Designing a nanobody against peptidase inhibitor I78

The target is peptidase inhibitor I78 from Erythrobacteraceae, possibly a single domain of it: MRIPILTSLALPLAACAGNAEPAETPADRMRQLTGGMCDADAVQNYLGRQANDEIGEEIVEKSGATILRWGPPYSNWTMDYRSNRVNVRYDAAMTITEITCG

The starting nanobody, numbered sequentially along its chain, is: QVQLVESGGGLVQTGDSLRLSCAASGRTSSLNSMGWFRQAPGKERELVAAISLIFGSTYYADFAKGRFTISRDNAKNMLYLRMSSLKPEDTAVYYCAAAKDWTPGFKEEYVDYWGQGTQVTVSS

Every structure and binding effect described here is predicted by computer, and none has been measured at the bench.

1. The first mutant carries Lys107Pro in the binder's CDR3, where the lysine makes no lasting contact with the target. Predicted affinity is essentially unchanged, so the starting design remains the running best. Proline makes no lasting contact either, and the loop apparently accepts its rigid backbone.

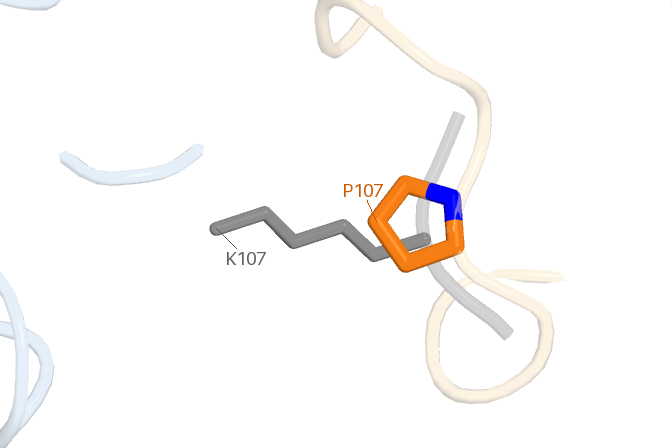
Lys107Pro, with no target residue near enough to draw; in all close-ups the old side chain is gray, the new one orange and target residues blue. Each close-up shows one of several predicted models, with close polar atoms joined by dashes; the discussion ignores those that don't recur across predictions.

2. This mutant combines Asn32Leu + Ser52His + Asp112Gly. Asn32 in CDR1 hydrogen-bonds to the backbone of target Trp70, Ser52 in CDR2 hydrogen-bonds to target Asp53, and Asp112 in CDR3 grazes target Arg82. The result is a large predicted loss, with no reliable binding pose. Leucine's side chain cannot hydrogen-bond and histidine is much bulkier than serine, but the blame cannot be divided among the three changes.

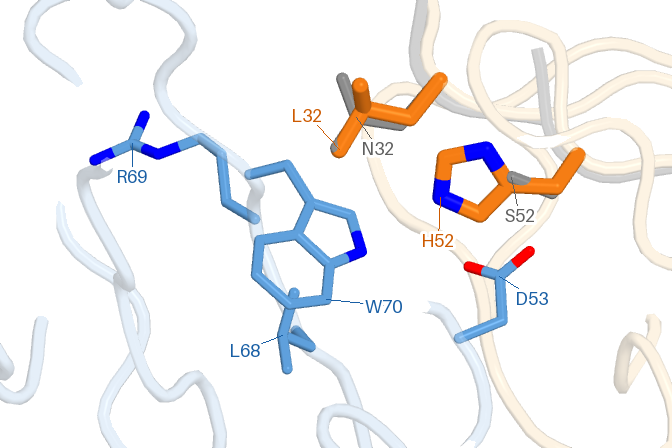
Asn32Leu and Ser52His laid onto the earlier pose, near target Asp53, Leu68, Arg69 and Trp70.

3. Next comes Ser52Tyr + Pro104Glu + Asp112Glu. Ser52 bonds to target Asp53, Pro104 in CDR3 rests against target Glu57, and Asp112 lies at the edge of target Arg82. Predicted affinity decreases. Tyr52 only brushes Asp53, Glu112 has no stable partner, and Glu104 brings its negative charge close to Glu57. Binder Trp102 also shifts from target Asp53 and Gly56 toward Val60 and Leu68. Crowding and charge repulsion are both plausible causes.

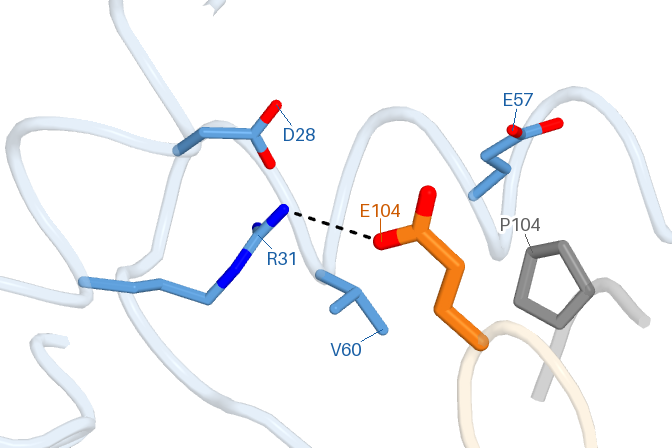
Pro104Glu with target Asp28, Arg31, Glu57 and Val60.

4. Thr103Leu replaces a CDR3 residue that hydrogen-bonds to the backbone of target Thr66 and leans on target Ile67. Predicted affinity holds steady, and the change is not kept. Leucine retains the Ile67 contact without the bond. Elsewhere, binder Ser52 loses its bond to Asp53, while binder Asn32 settles against Trp70 and Lys100 pairs with target Asp80. The threonine's bond seems dispensable, or else these gains offset it.

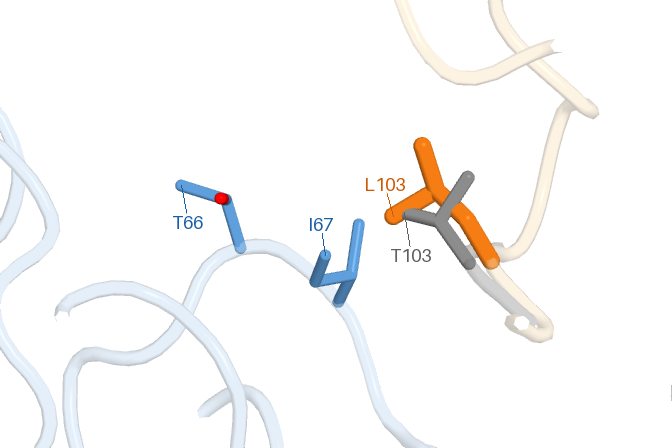
Thr103Leu beside target Thr66 and Ile67.

5. The changes here are Gly56Arg + Asp101Asn + Trp102Ile. Binder Gly56, in CDR2, skims target Asp53. In CDR3, Asp101 touches target Ile67 and forms salt bridges with Arg82 and Arg85, while Trp102 lies against target Asp53, Gly56 and Glu57 and bonds backbone to backbone with Leu68. This mutant is a poorer predicted binder. Arg56 finds no steady partner, and neutral Asn101 trades the salt bridges for a hydrogen bond to Arg85. Ile102 keeps the backbone bond but contacts target Trp70 in place of the helix bearing Asp53 and Glu57. Losing the charge pairs, the ring or both probably explains the decline.

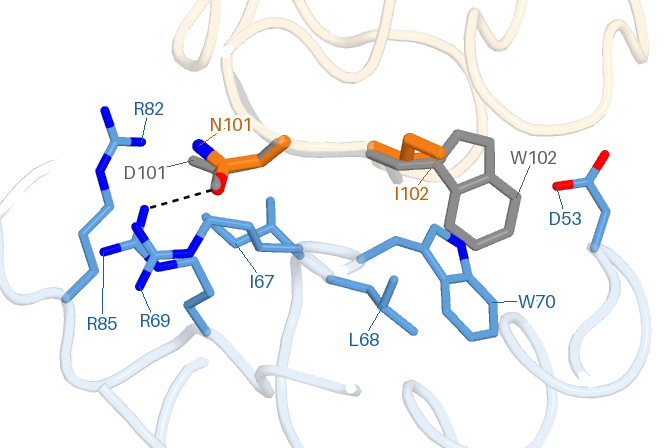
Trp102Ile and Asp101Asn among target Asp53, Ile67, Leu68, Trp70, Arg82 and Arg85.

6. In Ser57Gly + Lys100Arg + Asp112Phe, the binder's CDR2 serine hydrogen-bonds to target Asp53 through both side chain and backbone. Lys100 in CDR3 sits near the like-charged target Arg82, which Asp112 just reaches. Predicted affinity falls, and the complex has no dependable pose. Glycine removes a hydroxyl, arginine preserves the possible repulsion and phenylalanine removes an acid, so any of them could contribute.

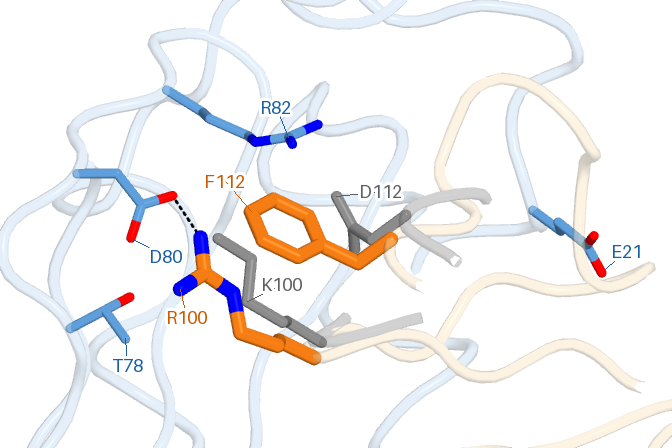
Lys100Arg and Asp112Phe with target Glu21, Thr78, Asp80 and Arg82.

7. Gly56Arg now appears alone, at the binder position that skims target Asp53. There is no appreciable predicted gain or loss, and the glycine stays. Arginine forms no salt bridge with Asp53, and binder Tyr110 loses a hydrogen bond to target Asn84. This indifference suggests that the loss in mutant 5 came from its CDR3 changes.

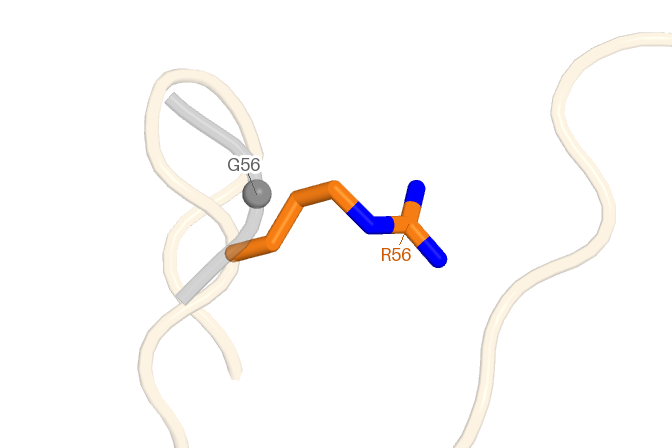
Gly56Arg, with no target residue close enough to be shown.

8. Asp112Leu alters only the binder aspartate that has a marginal contact with target Arg82. It brings a predicted loss and leaves the pose uncertain. So faint a contact hardly explains this. Aspartate may help shape CDR3, which would also fit the decline of the mutant carrying the equally charged glutamate. Position 112 thus becomes a suspect in mutants 2, 3 and 6.

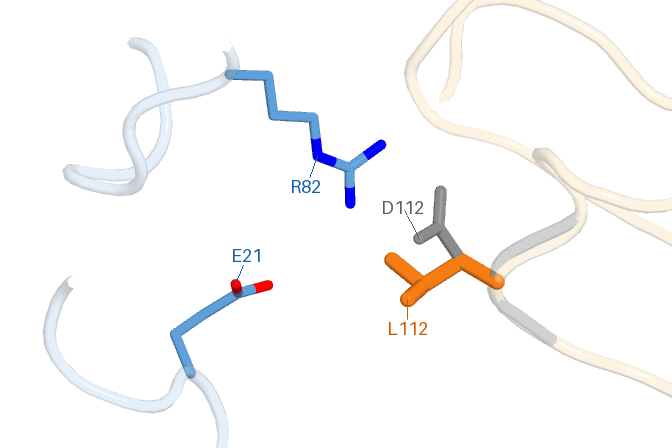
Asp112Leu laid onto the earlier pose, near target Glu21 and Arg82.

9. Lys100Ala trims the binder lysine whose positive charge lies near target Arg82. Predicted affinity stays about level, so the starting design is still the running best. Alanine makes only a glancing contact with target Arg69. The apparent repulsion probably costs little, perhaps because a flexible lysine can turn toward solvent.

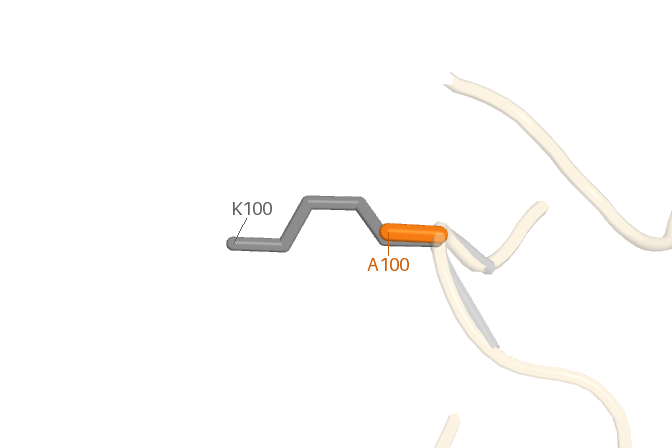
Lys100Ala with the old binder laid onto the new pose and no target residue within drawing range.

10. This mutant has Asp101Glu + Pro104Lys + Lys107Pro, all in CDR3. Asp101 pairs with target Arg82 and Arg85 and touches Ile67, Pro104 rests on target Glu57, and Lys107 has no regular partner. Predicted affinity increases, and all three changes enter the running best. Glu101 keeps the salt bridges and Ile67 contact and also nestles against target Leu68 and Arg85, though it nears the acidic Asp80. Lys104 just reaches Glu57. Binder Asn32 gains contact with Trp70, while Ser52 loses its bond to Asp53. Since Lys107Pro was neutral alone, glutamate's longer reach and lysine's charge are the likelier contributors, but neither is isolated.

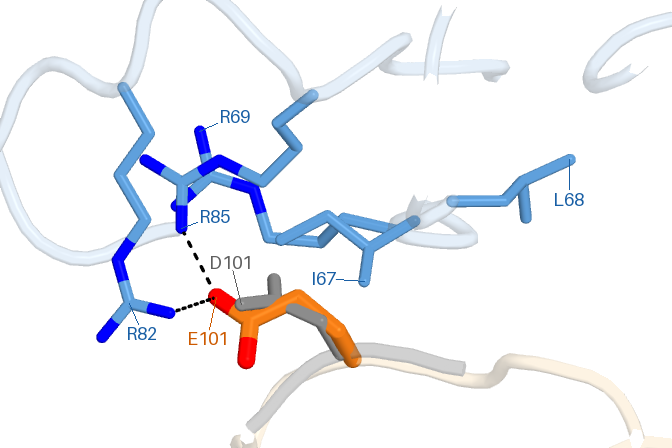
Asp101Glu with target Ile67, Leu68, Arg69, Arg82 and Arg85.

11. Trp102Tyr exchanges the binder ring that lies against target Asp53 and Glu57, at the residue whose backbone bonds to Leu68. The mutant is a better predicted binder and becomes the running best. Tyrosine preserves those contacts and adds a hydrogen bond to Glu57. Binder Ser52 regains its bond to Asp53, although Thr103 releases target Thr66 and Ile67. A ring tipped with a hydroxyl probably suits this acidic helix because it can both cover it and donate a bond.

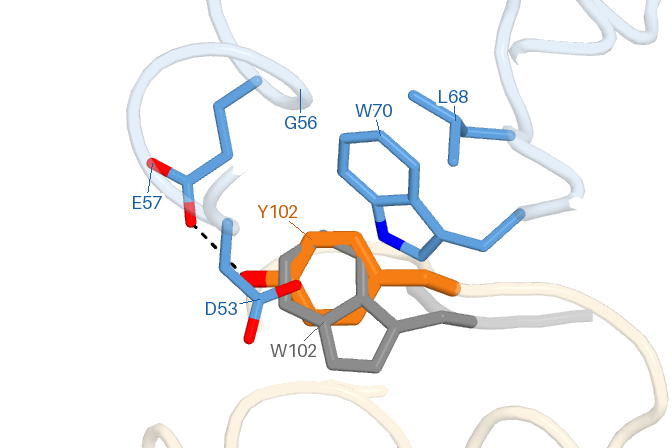
Trp102Tyr with target Asp53, Gly56, Glu57, Leu68 and Trp70.

12. Ser52Arg puts a long, positive side chain where the binder's serine hydrogen-bonds to target Asp53. Predicted affinity decreases sharply, and serine is retained. Arginine does touch Asp53 and forms a salt bridge with Glu57, but binder Tyr102 loses contact with Asp53, Lys104 with Glu57 and Asn32 with Trp70. Its bulk seems to displace useful neighbours, consistent with the mutants carrying histidine and tyrosine here. A new salt bridge need not repay the disturbance it causes.

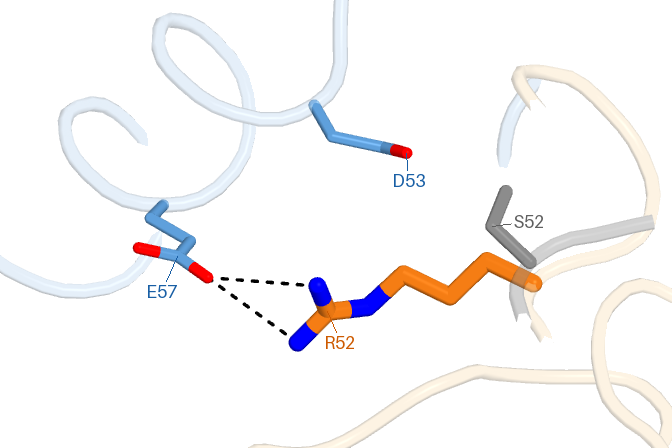
Ser52Arg beside target Asp53 and Glu57.

13. With Asn32Val, the change falls on the CDR1 residue that now both touches target Trp70 and bonds to its backbone. A large predicted loss follows, and no convincing pose emerges. Valine, like the leucine of mutant 2, has no polar side-chain group, so the edge of this target strand may be left without a hydrogen-bond partner.

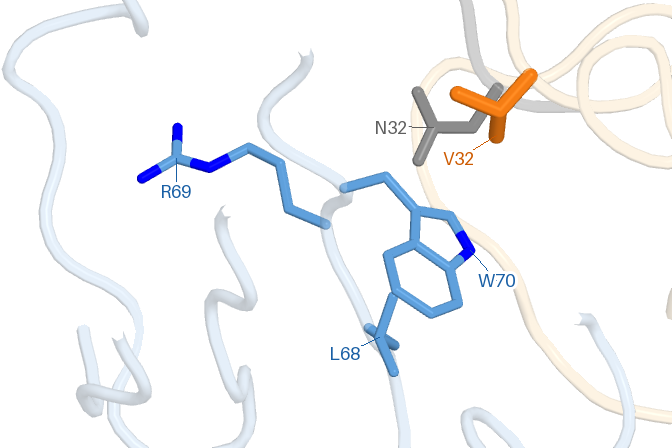
Asn32Val near target Leu68, Arg69 and Trp70.

14. Asn32Gln lengthens that same binder residue, the partner of target Trp70, by one carbon. This gives a predicted gain and is carried into the running best. Glutamine maintains both the contact with Trp70 and the bond to its backbone, and also lies against target Arg69. Set beside valine and leucine, this suggests that the amide matters and that extra length lets it cover more of the strand.

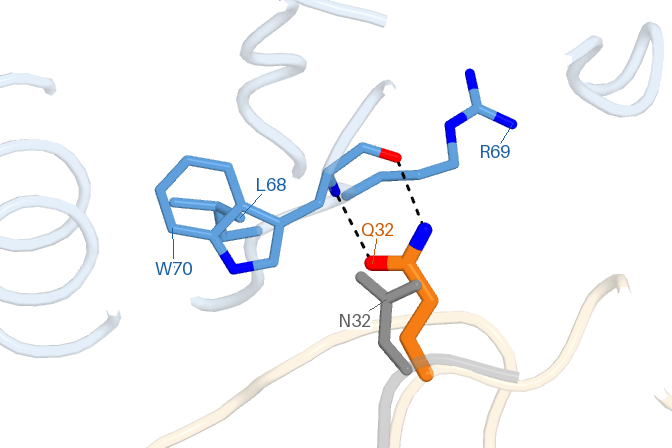
Asn32Gln alongside target Leu68, Arg69 and Trp70.

15. Lys100Glu reverses the binder's charge near target Arg82. Predicted affinity scarcely moves, and the change is set aside. Glutamate forms no bridge to Arg82 and only brushes target Arg69 and Thr78. With lysine, alanine and glutamate faring alike, position 100 appears peripheral.

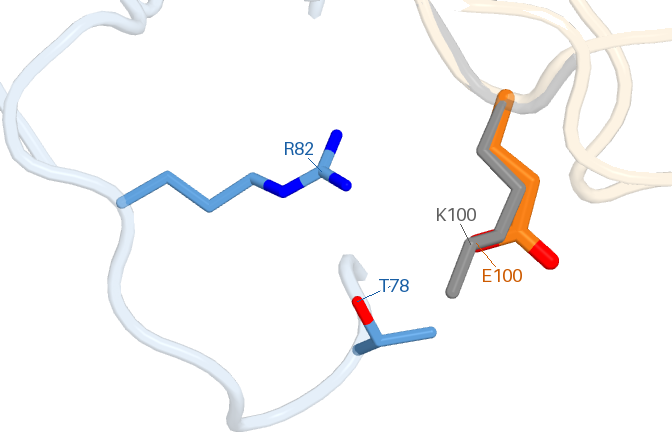
Lys100Glu near target Thr78 and Arg82.

16. The next combination is Phe55Thr + Tyr102Asn + Lys104Asp. Phe55 in CDR2 fits among target Ala51, Asn52, Asp53, Trp70, Tyr90 and Met94. Binder Tyr102 lies against Asp53 and bonds to Glu57 and Leu68, and Lys104 rests on Glu57. The mutant is a far poorer predicted binder, with no trustworthy pose. It removes two aromatic rings and places an acid where it could repel Glu57, and their separate costs are unknown.

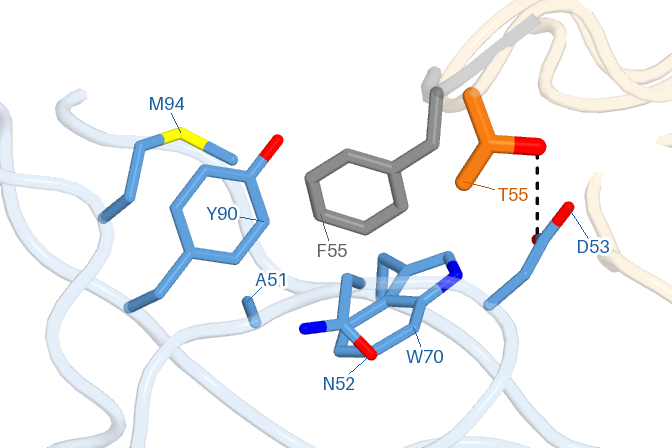
Phe55Thr with target Ala51, Asn52, Asp53, Trp70, Tyr90 and Met94.

17. Lys104Gln neutralizes the binder side chain resting on target Glu57. Predicted affinity decreases, so lysine stays. Glutamine still touches Glu57, and binder Ser57 even gains a backbone bond to Asp53. The likely difference is electrostatic attraction, although the lysine shows no salt bridge. That reading fits the gain in mutant 10 and the losses in mutants with glutamate or aspartate here.

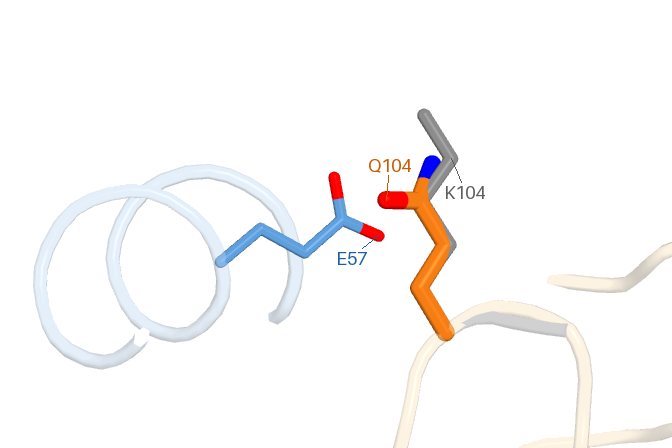
Lys104Gln beside target Glu57.

18. This mutant joins Phe55Leu + Tyr102Lys + Asp112Gly. Phe55 occupies the patch around target Trp70, Tyr90 and Met94, Tyr102 engages target Asp53, Glu57 and Leu68, and Asp112 grazes target Arg82. The predicted loss is large. Leu55 holds target Asn52, Asp53 and Trp70 but no longer reaches Ala51, Tyr90 or Met94. Lys102 retains only the backbone bond to Leu68, Gly112 has no steady contact, and binder Ser52 loses its bond to Asp53. Both rings probably matter, but changing position 112 may account for part of the drop.

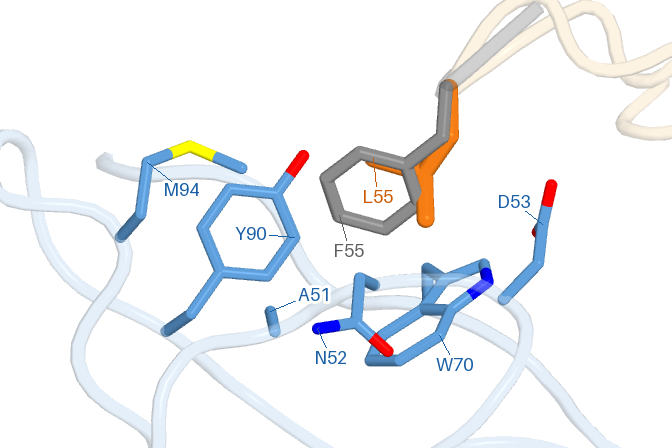
Phe55Leu among target Ala51, Asn52, Asp53, Trp70, Tyr90 and Met94.

The best design overall is mutant 14, which carries Asn32Gln + Asp101Glu + Trp102Tyr + Pro104Lys + Lys107Pro. It is a far better predicted binder than the start, and its interface is modelled with confidence.

Its sequence is: QVQLVESGGGLVQTGDSLRLSCAASGRTSSLQSMGWFRQAPGKERELVAAISLIFGSTYYADFAKGRFTISRDNAKNMLYLRMSSLKPEDTAVYYCAAAKEYTKGFPEEYVDYWGQGTQVTVSS

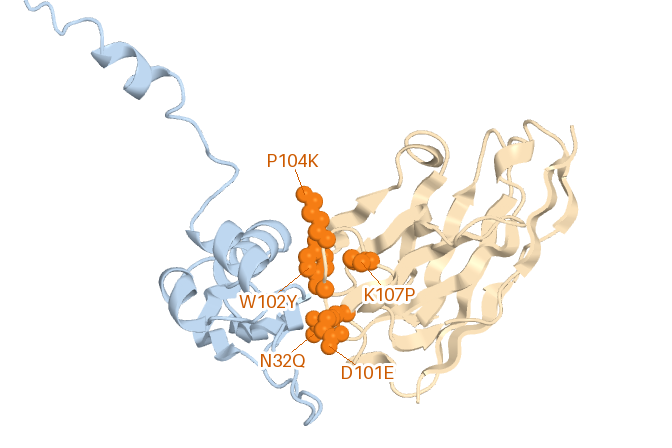
The final complex, with the target pale blue, the binder pale orange and side chains that differ from the start as orange spheres.

For this target, the predictions favor a binder that follows the strand from Ile67 to Trp70 and complements the charges on either side. Along the strand, they favor an amide at binder position 32, preferably glutamine, bonded to the Trp70 backbone, together with the backbone bond from binder position 102 to Leu68. Target Arg82 and Arg85 appear to want an acid at position 101, glutamate in the best design. The acidic helix bearing Asp53 and Glu57 is best served by tyrosine at 102, lysine at 104 and the small serines at 52 and 57. Binder Phe55 covers the patch around target Trp70, Tyr90 and Met94, with Ile54 alongside, while binder Tyr110 holds target Thr66 and Ile67. The case for Phe55 and Ser57 rests on contacts and combined changes, and Ile54 and Tyr110 were never varied.

The predictions argue against bulk at binder position 52, hydrophobic side chains at 32, an acid or neutral amide at 104, and giving up the rings at 55 and 102. They also favor leaving Asp112 alone despite its faint contact. Positions 56, 100, 103 and 107 tolerate the single changes tried but offer no predicted gain from them.